# Editing a minibinder against a Streptomyces LysR domain

The target is a LysR substrate-binding domain-containing protein from Streptomyces.

Target sequence: MRLLDELRTGRHGSVAIATGSTTIRHFMGASVKEFRHAFPDVRLEFHTERSSERCLDALRTGLVELAWVTITPDVHGLEQRPVTDLDWVLAVHRDDPLAAEPALSLADLSRTQLIRPPAGTSSGRQVDERLGRGPTGATDWDTALLLAELGLGHALVPAAPGVTSHPDPLCLIPVRGLAPLEVGWAARQWSALSPSATAFADTVIAHLDARGGTAGEREAS

Starting binder: MTRKEILKLMKERFEREFAEVRADPSLNPDEKKFFIDSLLDTLDNFKEYLQENFGFNFSDEEEEEQ

Structure prediction before any mutation:
């Protein structure tokens, strides 16, 4: 009797989620901690994929209930829920002369040691559309950020919460002229999510909305 | 920055990340393993980038694969 009620309310069970390799560090660290506190009997199973397209494939095959993806208009047979938009930044070491710049244009990037987003990803394709094809980018956002931390280049990345929360020793310089990268949840059918999956998805949404709406940047401007 | 300084900073940065995951009380053992494996993948990607673009050589790892 008590177990059946817990299953109906999403307090017992498991949730399988497809993500990129760095997603939890950049988007979900605090949300995972909050969810496990509120739902200690729900198991979270993360399945790492190399791209949003492969995350969507994991949904189609039934491997996972949820996928965290870059939002695109042409997702056949699946439903997407946008959660947040990410502006583009150039991450540079605080000692780099570029750290004094309040913002950069796309043209300004020609005078940087640019480390592009991974080729073949949605973020990499968006950059290639505006800048043309360039040298091979880093394999992932974390590699690009670590290179910039060591002074070995300037990393062009979306300003995800994990990037903006602990930037030191990096300075994050806004880059104008790139459309924000839209990210969020995908599912086969939103109404068919298990109660536990719904609870987890809502926890992440609420946490990212609170960060976007209550960040001190609004008051400091 | 010297090659030795880069390698030292790389080691310290990843060891700190591993320690933070291992010490995180909000993660169960399977979740800790998942995050450690993800960090190891990032470390491998970082080493590969250094080899391809900055001439680093991680020869101990090449011999281990034989």
């Amino acid at each position: 009797m008590r177990l059946l009620d817990e299953l109906r309310t999403g307090r017992h069970g498991s949730v399988a989620i497809a993500t990129g390799s760095t997603t939890i560090r950049h988007f979900m660290g605090a949300s995972v901690k909050e969810f496990r506190h509120a739902f200690p009997d729900v198991r979270l199973e993360f399945h790492t994929e190399r791209s949003s397209e492969r995350c969507l494939d994991a949904l189609r095959t039934g491997l996972v209930e949820l996928a965290w993806v870059t939002i695109t208009p042409d997702v056949h047979g699946l439903e997407q829920r946008p959660v947040t938009d990410l502006d583009w930044v150039l991450a540079v070491h605080r000692d780099d002369p570029l750290a004094a710049e309040p913002a950069l244009s796309l043209a300004d990037l020609s005078r940087t040691q640019l480390i592009r987003p991974p080729a073949g990803t949605s973020s990499g394709r968006q950059v290639d559309e505006r800048l043309g094809r360039g040298p091979t980018g880093a394999t992932d956002w974390d590699t690009a950020l670590l290179l910039a931390e060591l002074g070995l280049g300037h990393a062009l990345v979306p300003a995800a919460p994990g990037v903006t929360s602990h930037p030191d020793p990096l300075c994050l310089i806004p880059v104008r002229g790139l459309a924000p990268l839209e990210v969020g949840w995908a599912a086969r059918q939103w109404s068919a999510l298990s109660p536990s999956a719904t609870a987890f998805a809502d926890t992440v949404i609420a946490h990212l909305d609170a960060r976007g709406g209550t960040a001190g940047e609004r008051e400091a401007s | 920055m010297t090659r030795k300084e880069i390698l030292k900073l790389m080691k310290e940065r990843f060891e700190r990340e591993f320690a933070e995951v291992r010490a995180d009380p909000s993660l169960n053992p399977d979740e800790k393993k998942f995050f450690i494996d993800s960090l190891l993948d990032t470390l491998d990607n970082f080493k590969e980038y250094l080899q391809e673009n900055f001439g680093f050589n991680f020869s101990d790892e090449e011999e281990e694969e034989q």

All structures and binding outcomes here are computed predictions, not laboratory measurements.

## Step 1

Q: What happens with phenylalanine in place of the binder's Leu9, serine in place of Phe14 and arginine in place of Glu31?

A: Predicted binding is reduced, and no reliable pose emerges. Leu9 and Phe14 ordinarily rest on the target's Leu150 and Leu146, while Glu31 pairs with its Arg36. Arginine might repel that partner, but any of the edits could be responsible.

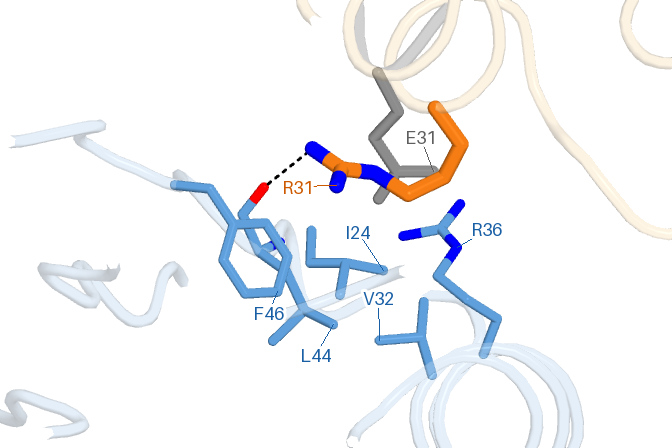
Arginine (orange) in place of Glu31 (gray), near the target's Arg36 (blue). Each close-up shows one of several predicted models, with close polar atoms joined by dashes; the text follows the consensus of the predictions, so the two can differ.

## Step 2

Q: What about alanine in place of Glu31, phenylalanine in place of Leu39 and asparagine in place of Phe54?

A: This underperforms in silico, and its placement is uncertain. Alanine cannot form a salt bridge, and polar asparagine seems a poor partner for the target's Leu152, where Phe54 sits. Leu39 only grazes the target's Arg25.

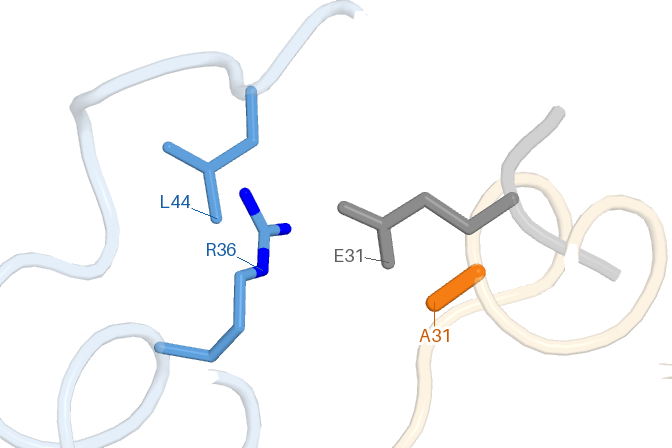
Alanine in place of Glu31, with the target's Arg36 and Leu44.

## Step 3

Q: How do isoleucine in place of Tyr49 and glutamine in place of Phe54 fare?

A: Predicted binding drops. Isoleucine keeps the target's Leu147 but misses its Ala138, and glutamine lets go of its Leu152. The binder's Met10 and Phe56 find new hydrophobic contacts, apparently without compensating.

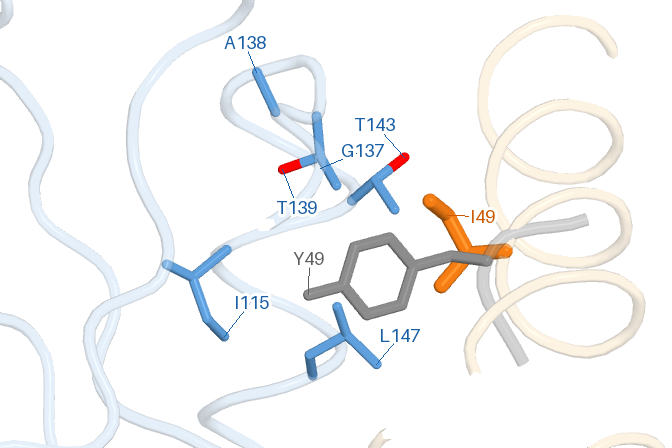
Isoleucine in place of Tyr49, near the target's Ala138 and Leu147.

## Step 4

Q: What follows from phenylalanine in place of Leu39 and alanine in place of Thr42, both in the second helix?

A: The pair underperforms in silico, with no dependable pose. Thr42 normally lies against the target's Asp142. Losing that contact, or crowding the target's Arg25 with a large ring, might explain it.

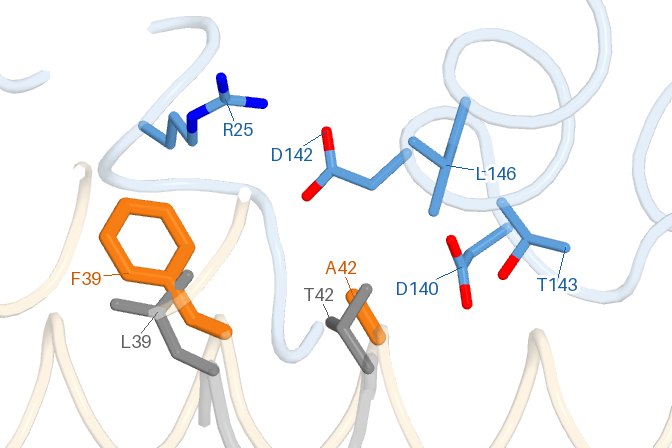
Phenylalanine in place of Leu39 and alanine in place of Thr42, near the target's Arg25 and Asp142.

## Step 5

Q: And serine in place of Glu31, with tryptophan in place of Phe46?

A: Predicted binding is reduced, and the pose is unresolved. The binder's Phe46 nestles among the target's Thr143, Leu146, Leu147 and Leu150, where tryptophan may be too bulky. Serine also gives up Glu31's charge.

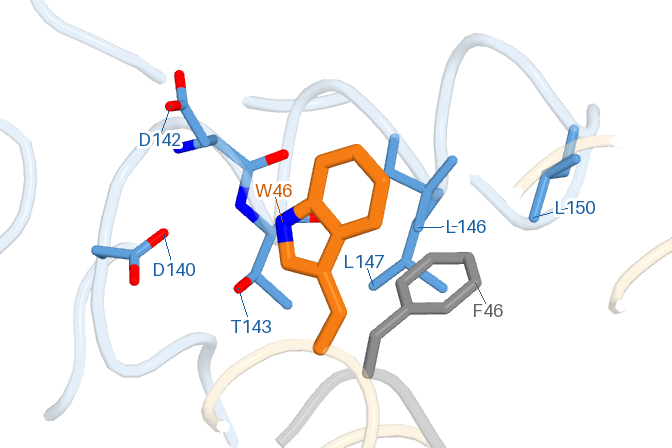
Tryptophan in place of Phe46, among the target's Thr143, Leu146, Leu147 and Leu150.

## Step 6

Q: What comes of glutamate in place of Ser26, glutamine in place of Leu27 and arginine in place of Asn45?

A: Predicted binding is essentially unchanged. In the loop, glutamate keeps a backbone hydrogen bond to the target's Arg36 but leaves its Lys33, and glutamine contributes little. Arginine forms a salt bridge with the target's Asp140 yet approaches its positive Arg50, so the effects may cancel. The starting binder remains the working design.

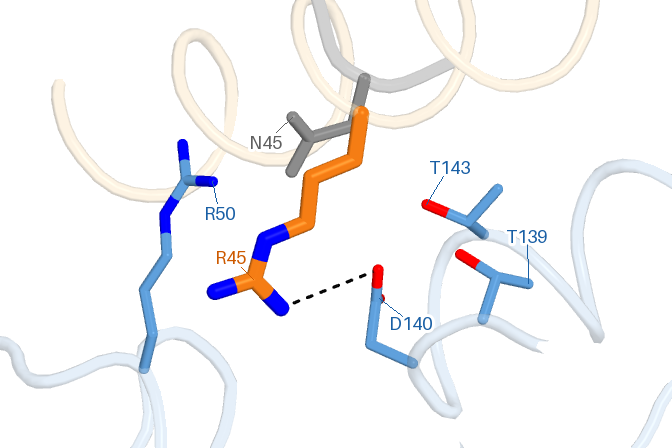
Arginine in place of Asn45, near the target's Asp140 and Arg50.

## Step 7

Q: What do methionine in place of Leu9 and phenylalanine in place of Asn28 do?

A: They perform about level with the working design in silico and are dropped. Methionine, also hydrophobic, keeps leucine's contact with the target's Leu150. Phenylalanine leans on the target's Arg36, which asparagine only brushes, without evident benefit.

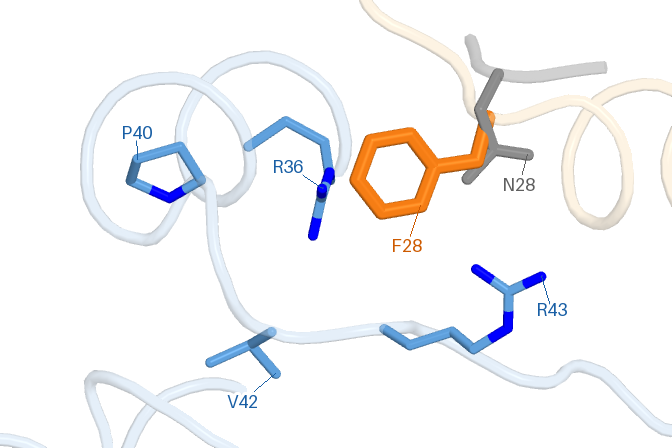
Phenylalanine in place of Asn28, beside the target's Arg36.

## Step 8

Q: How does the binder respond to threonine in place of Arg13 and tryptophan in place of Leu50?

A: Predicted binding is greatly reduced, with no trustworthy pose. Threonine cannot reproduce Arg13's salt bridge to the target's Glu149. Tryptophan may also overfill the space where Leu50 skims the target's Leu147 and Leu152.

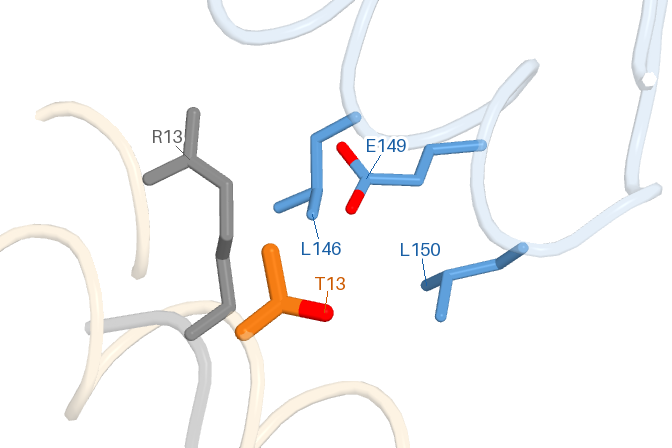
Threonine in place of Arg13, near the target's Glu149.

## Step 9

Q: What about tyrosine in place of Phe14, valine in place of Ser38 and serine in place of Asn45?

A: Predicted binding stays about the same, and the edits are left behind. Tyrosine hardly reaches the target's Leu146. Valine trades a hydrogen bond to the backbone of the target's Ser21 for packing against that residue and Arg25. Serine hydrogen-bonds to the target's Arg50 instead of Asp140.

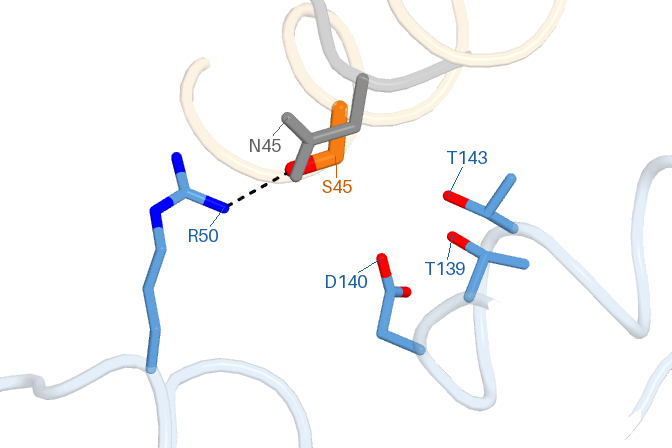
Serine in place of Asn45, near the target's Arg50 and Asp140.

## Step 10

Q: What happens with histidine in place of Leu39 and valine in place of Phe46?

A: The pair outperforms the working design in silico and replaces it. Histidine settles against the target's Arg25. Valine keeps the target's Thr143 and Leu146 but releases Leu147 and Leu150, and the binder's Ile6 and Met10 now reach that Leu150. The smaller side chain may let the helices seat better, though neither edit is tested alone.

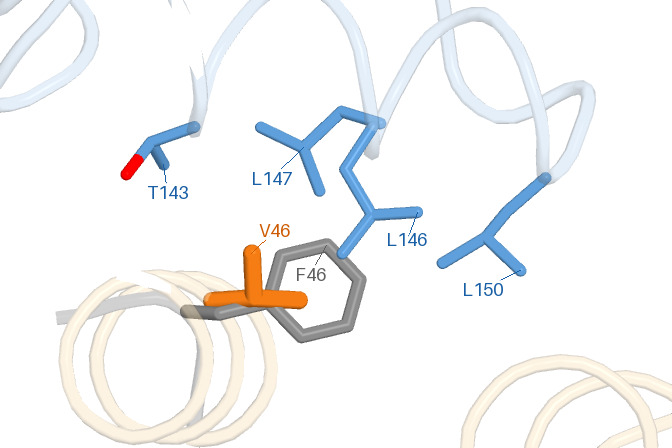
Valine in place of Phe46, near the target's Thr143 and Leu146.

## Step 11

Q: How do phenylalanine in place of Asp24, leucine in place of Phe34 and lysine in place of Phe35 fare?

A: They underperform in silico. Asp24's salt bridge to the target's Lys33 disappears. Leucine still touches the target's Phe46, but neither it nor lysine covers the target's Ile24, a likely hydrophobic anchor. The binder's Ser38 and His39 also lose the target's Arg25.

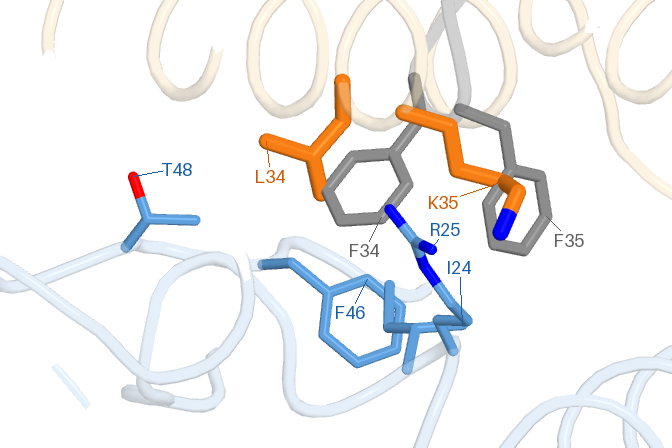
Leucine in place of Phe34 and lysine in place of Phe35, near the target's Ile24 and Phe46.

## Step 12

Q: What follows from threonine in place of Leu9, aspartate in place of Ser26 and glutamate in place of Asp30?

A: Predicted binding is improved, and all three join the working design. Threonine meets the target's Leu150, which Leu9 by now only grazes. Aspartate, like serine, lies against the target's Lys33, and glutamate just reaches its Arg43. Acidic groups plausibly suit these basic neighbors.

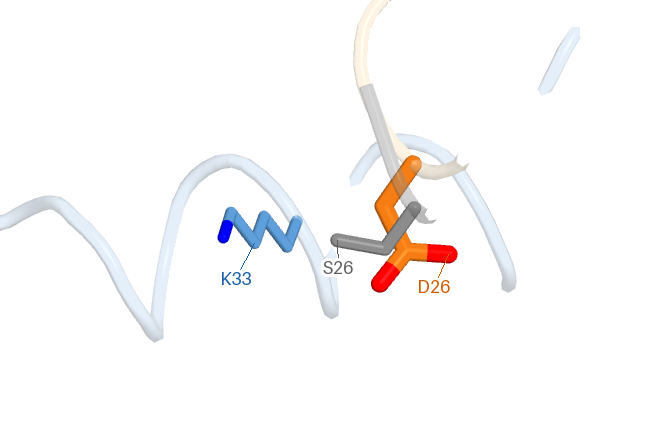
Aspartate in place of Ser26, beside the target's Lys33.

## Step 13

Q: What comes of lysine in place of Arg13, valine in place of Phe34 and histidine in place of Glu64?

A: This set outperforms the working design in silico and is carried forward. Lysine preserves the salt bridge to the target's Glu149, valine still contacts its Ile24 and Phe46, and position 64 stays off the interface. The binder's Glu31, Phe35 and Ser38 gain packing on the target's Val32, Gly29 and Arg25, respectively, suggesting a closer fit.

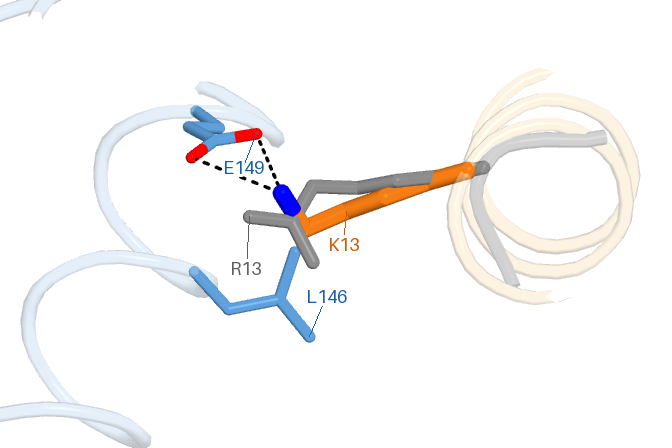
Lysine in place of Arg13, near the target's Leu146 and Glu149.

## Step 14

Q: And isoleucine in place of Tyr49, methionine in place of Glu52 and threonine in place of Ser59?

A: Predicted binding is about unchanged, so the working design stands. Isoleucine retains the target's Leu147 but loses its Thr139 and a hydrogen bond to its Gly137 backbone. The other positions make no lasting contact. This hints that losing Phe54 matters more in step 3, although the surrounding sequence differs.

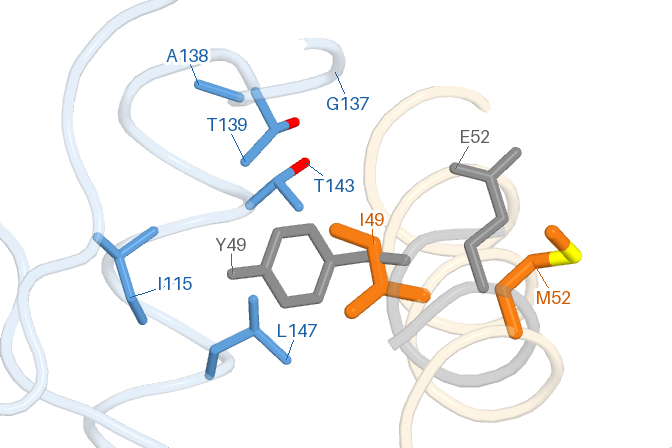
Isoleucine in place of Tyr49 and methionine in place of Glu52, with the target's Gly137, Thr139 and Leu147.

## Step 15

Q: What do tryptophan in place of Ile6, threonine in place of Asp26 and aspartate in place of Glu30 do?

A: They underperform badly in silico and are discarded. Tryptophan keeps the target's Leu152 but loses Leu150, and threonine scarcely meets its Lys33. Aspartate, shorter than glutamate, loses the salt bridge that Glu30 now makes with the target's Arg43. The binder's Phe35 and Ser38 also stop packing against the target's Arg25.

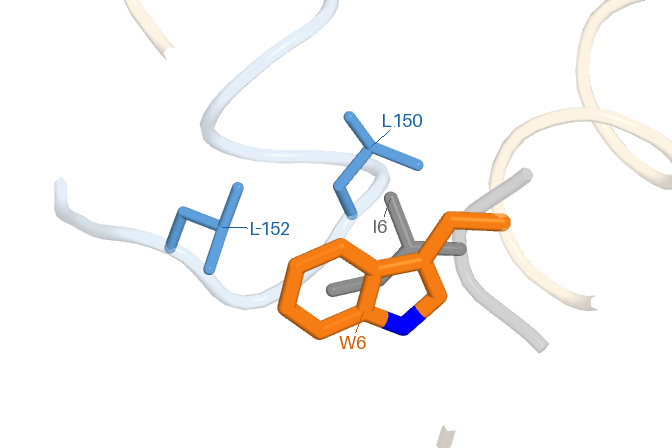
Tryptophan in place of Ile6, near the target's Leu150 and Leu152.

## What the predictions favor

The best design comes from step 13 and carries the edits of steps 10 and 12 too. Its modelled interface is confident, and its predicted binding is much improved over the start.

Final binder: MTRKEILKTMKEKFEREFAEVRADPDLNPEEKKVFIDSHLDTLDNVKEYLQENFGFNFSDEEEHEQ

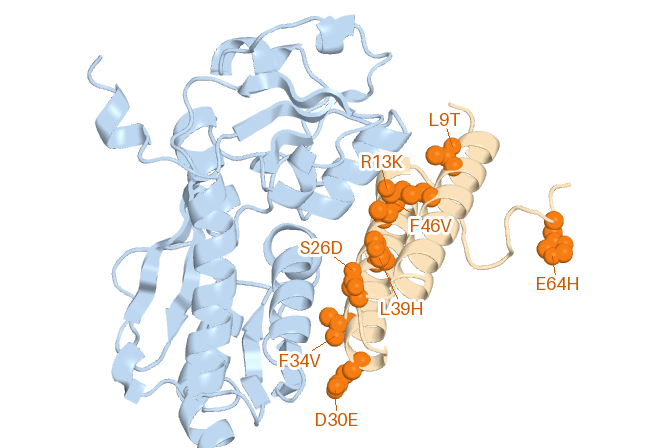
The final complex, with the target pale blue, the binder pale orange and changed side chains as orange spheres.

Because the edits come in groups, preferences at single positions are inferences. The predictions favor nonpolar cover for the target's Leu146, Leu150 and Leu152, supplied by the binder's Ile6, Met10, Phe14, Val46 and Phe54. The binder's Val34 and Phe35 likewise cover the target's Ile24, and His39 suits its Arg25.

They also favor complementary charges: acidic binder residues at 24, 26, 30 and 31 facing the target's Lys33, Arg36 and Arg43, and a basic residue at 13 facing its Glu149. Binder positions 38, 45 and 49 appear more tolerant.

The things to avoid, judging by the underperforming combinations, are tryptophan at binder positions 6, 46 or 50, phenylalanine at 39, polar residues at 35 or 54, and broken salt bridges.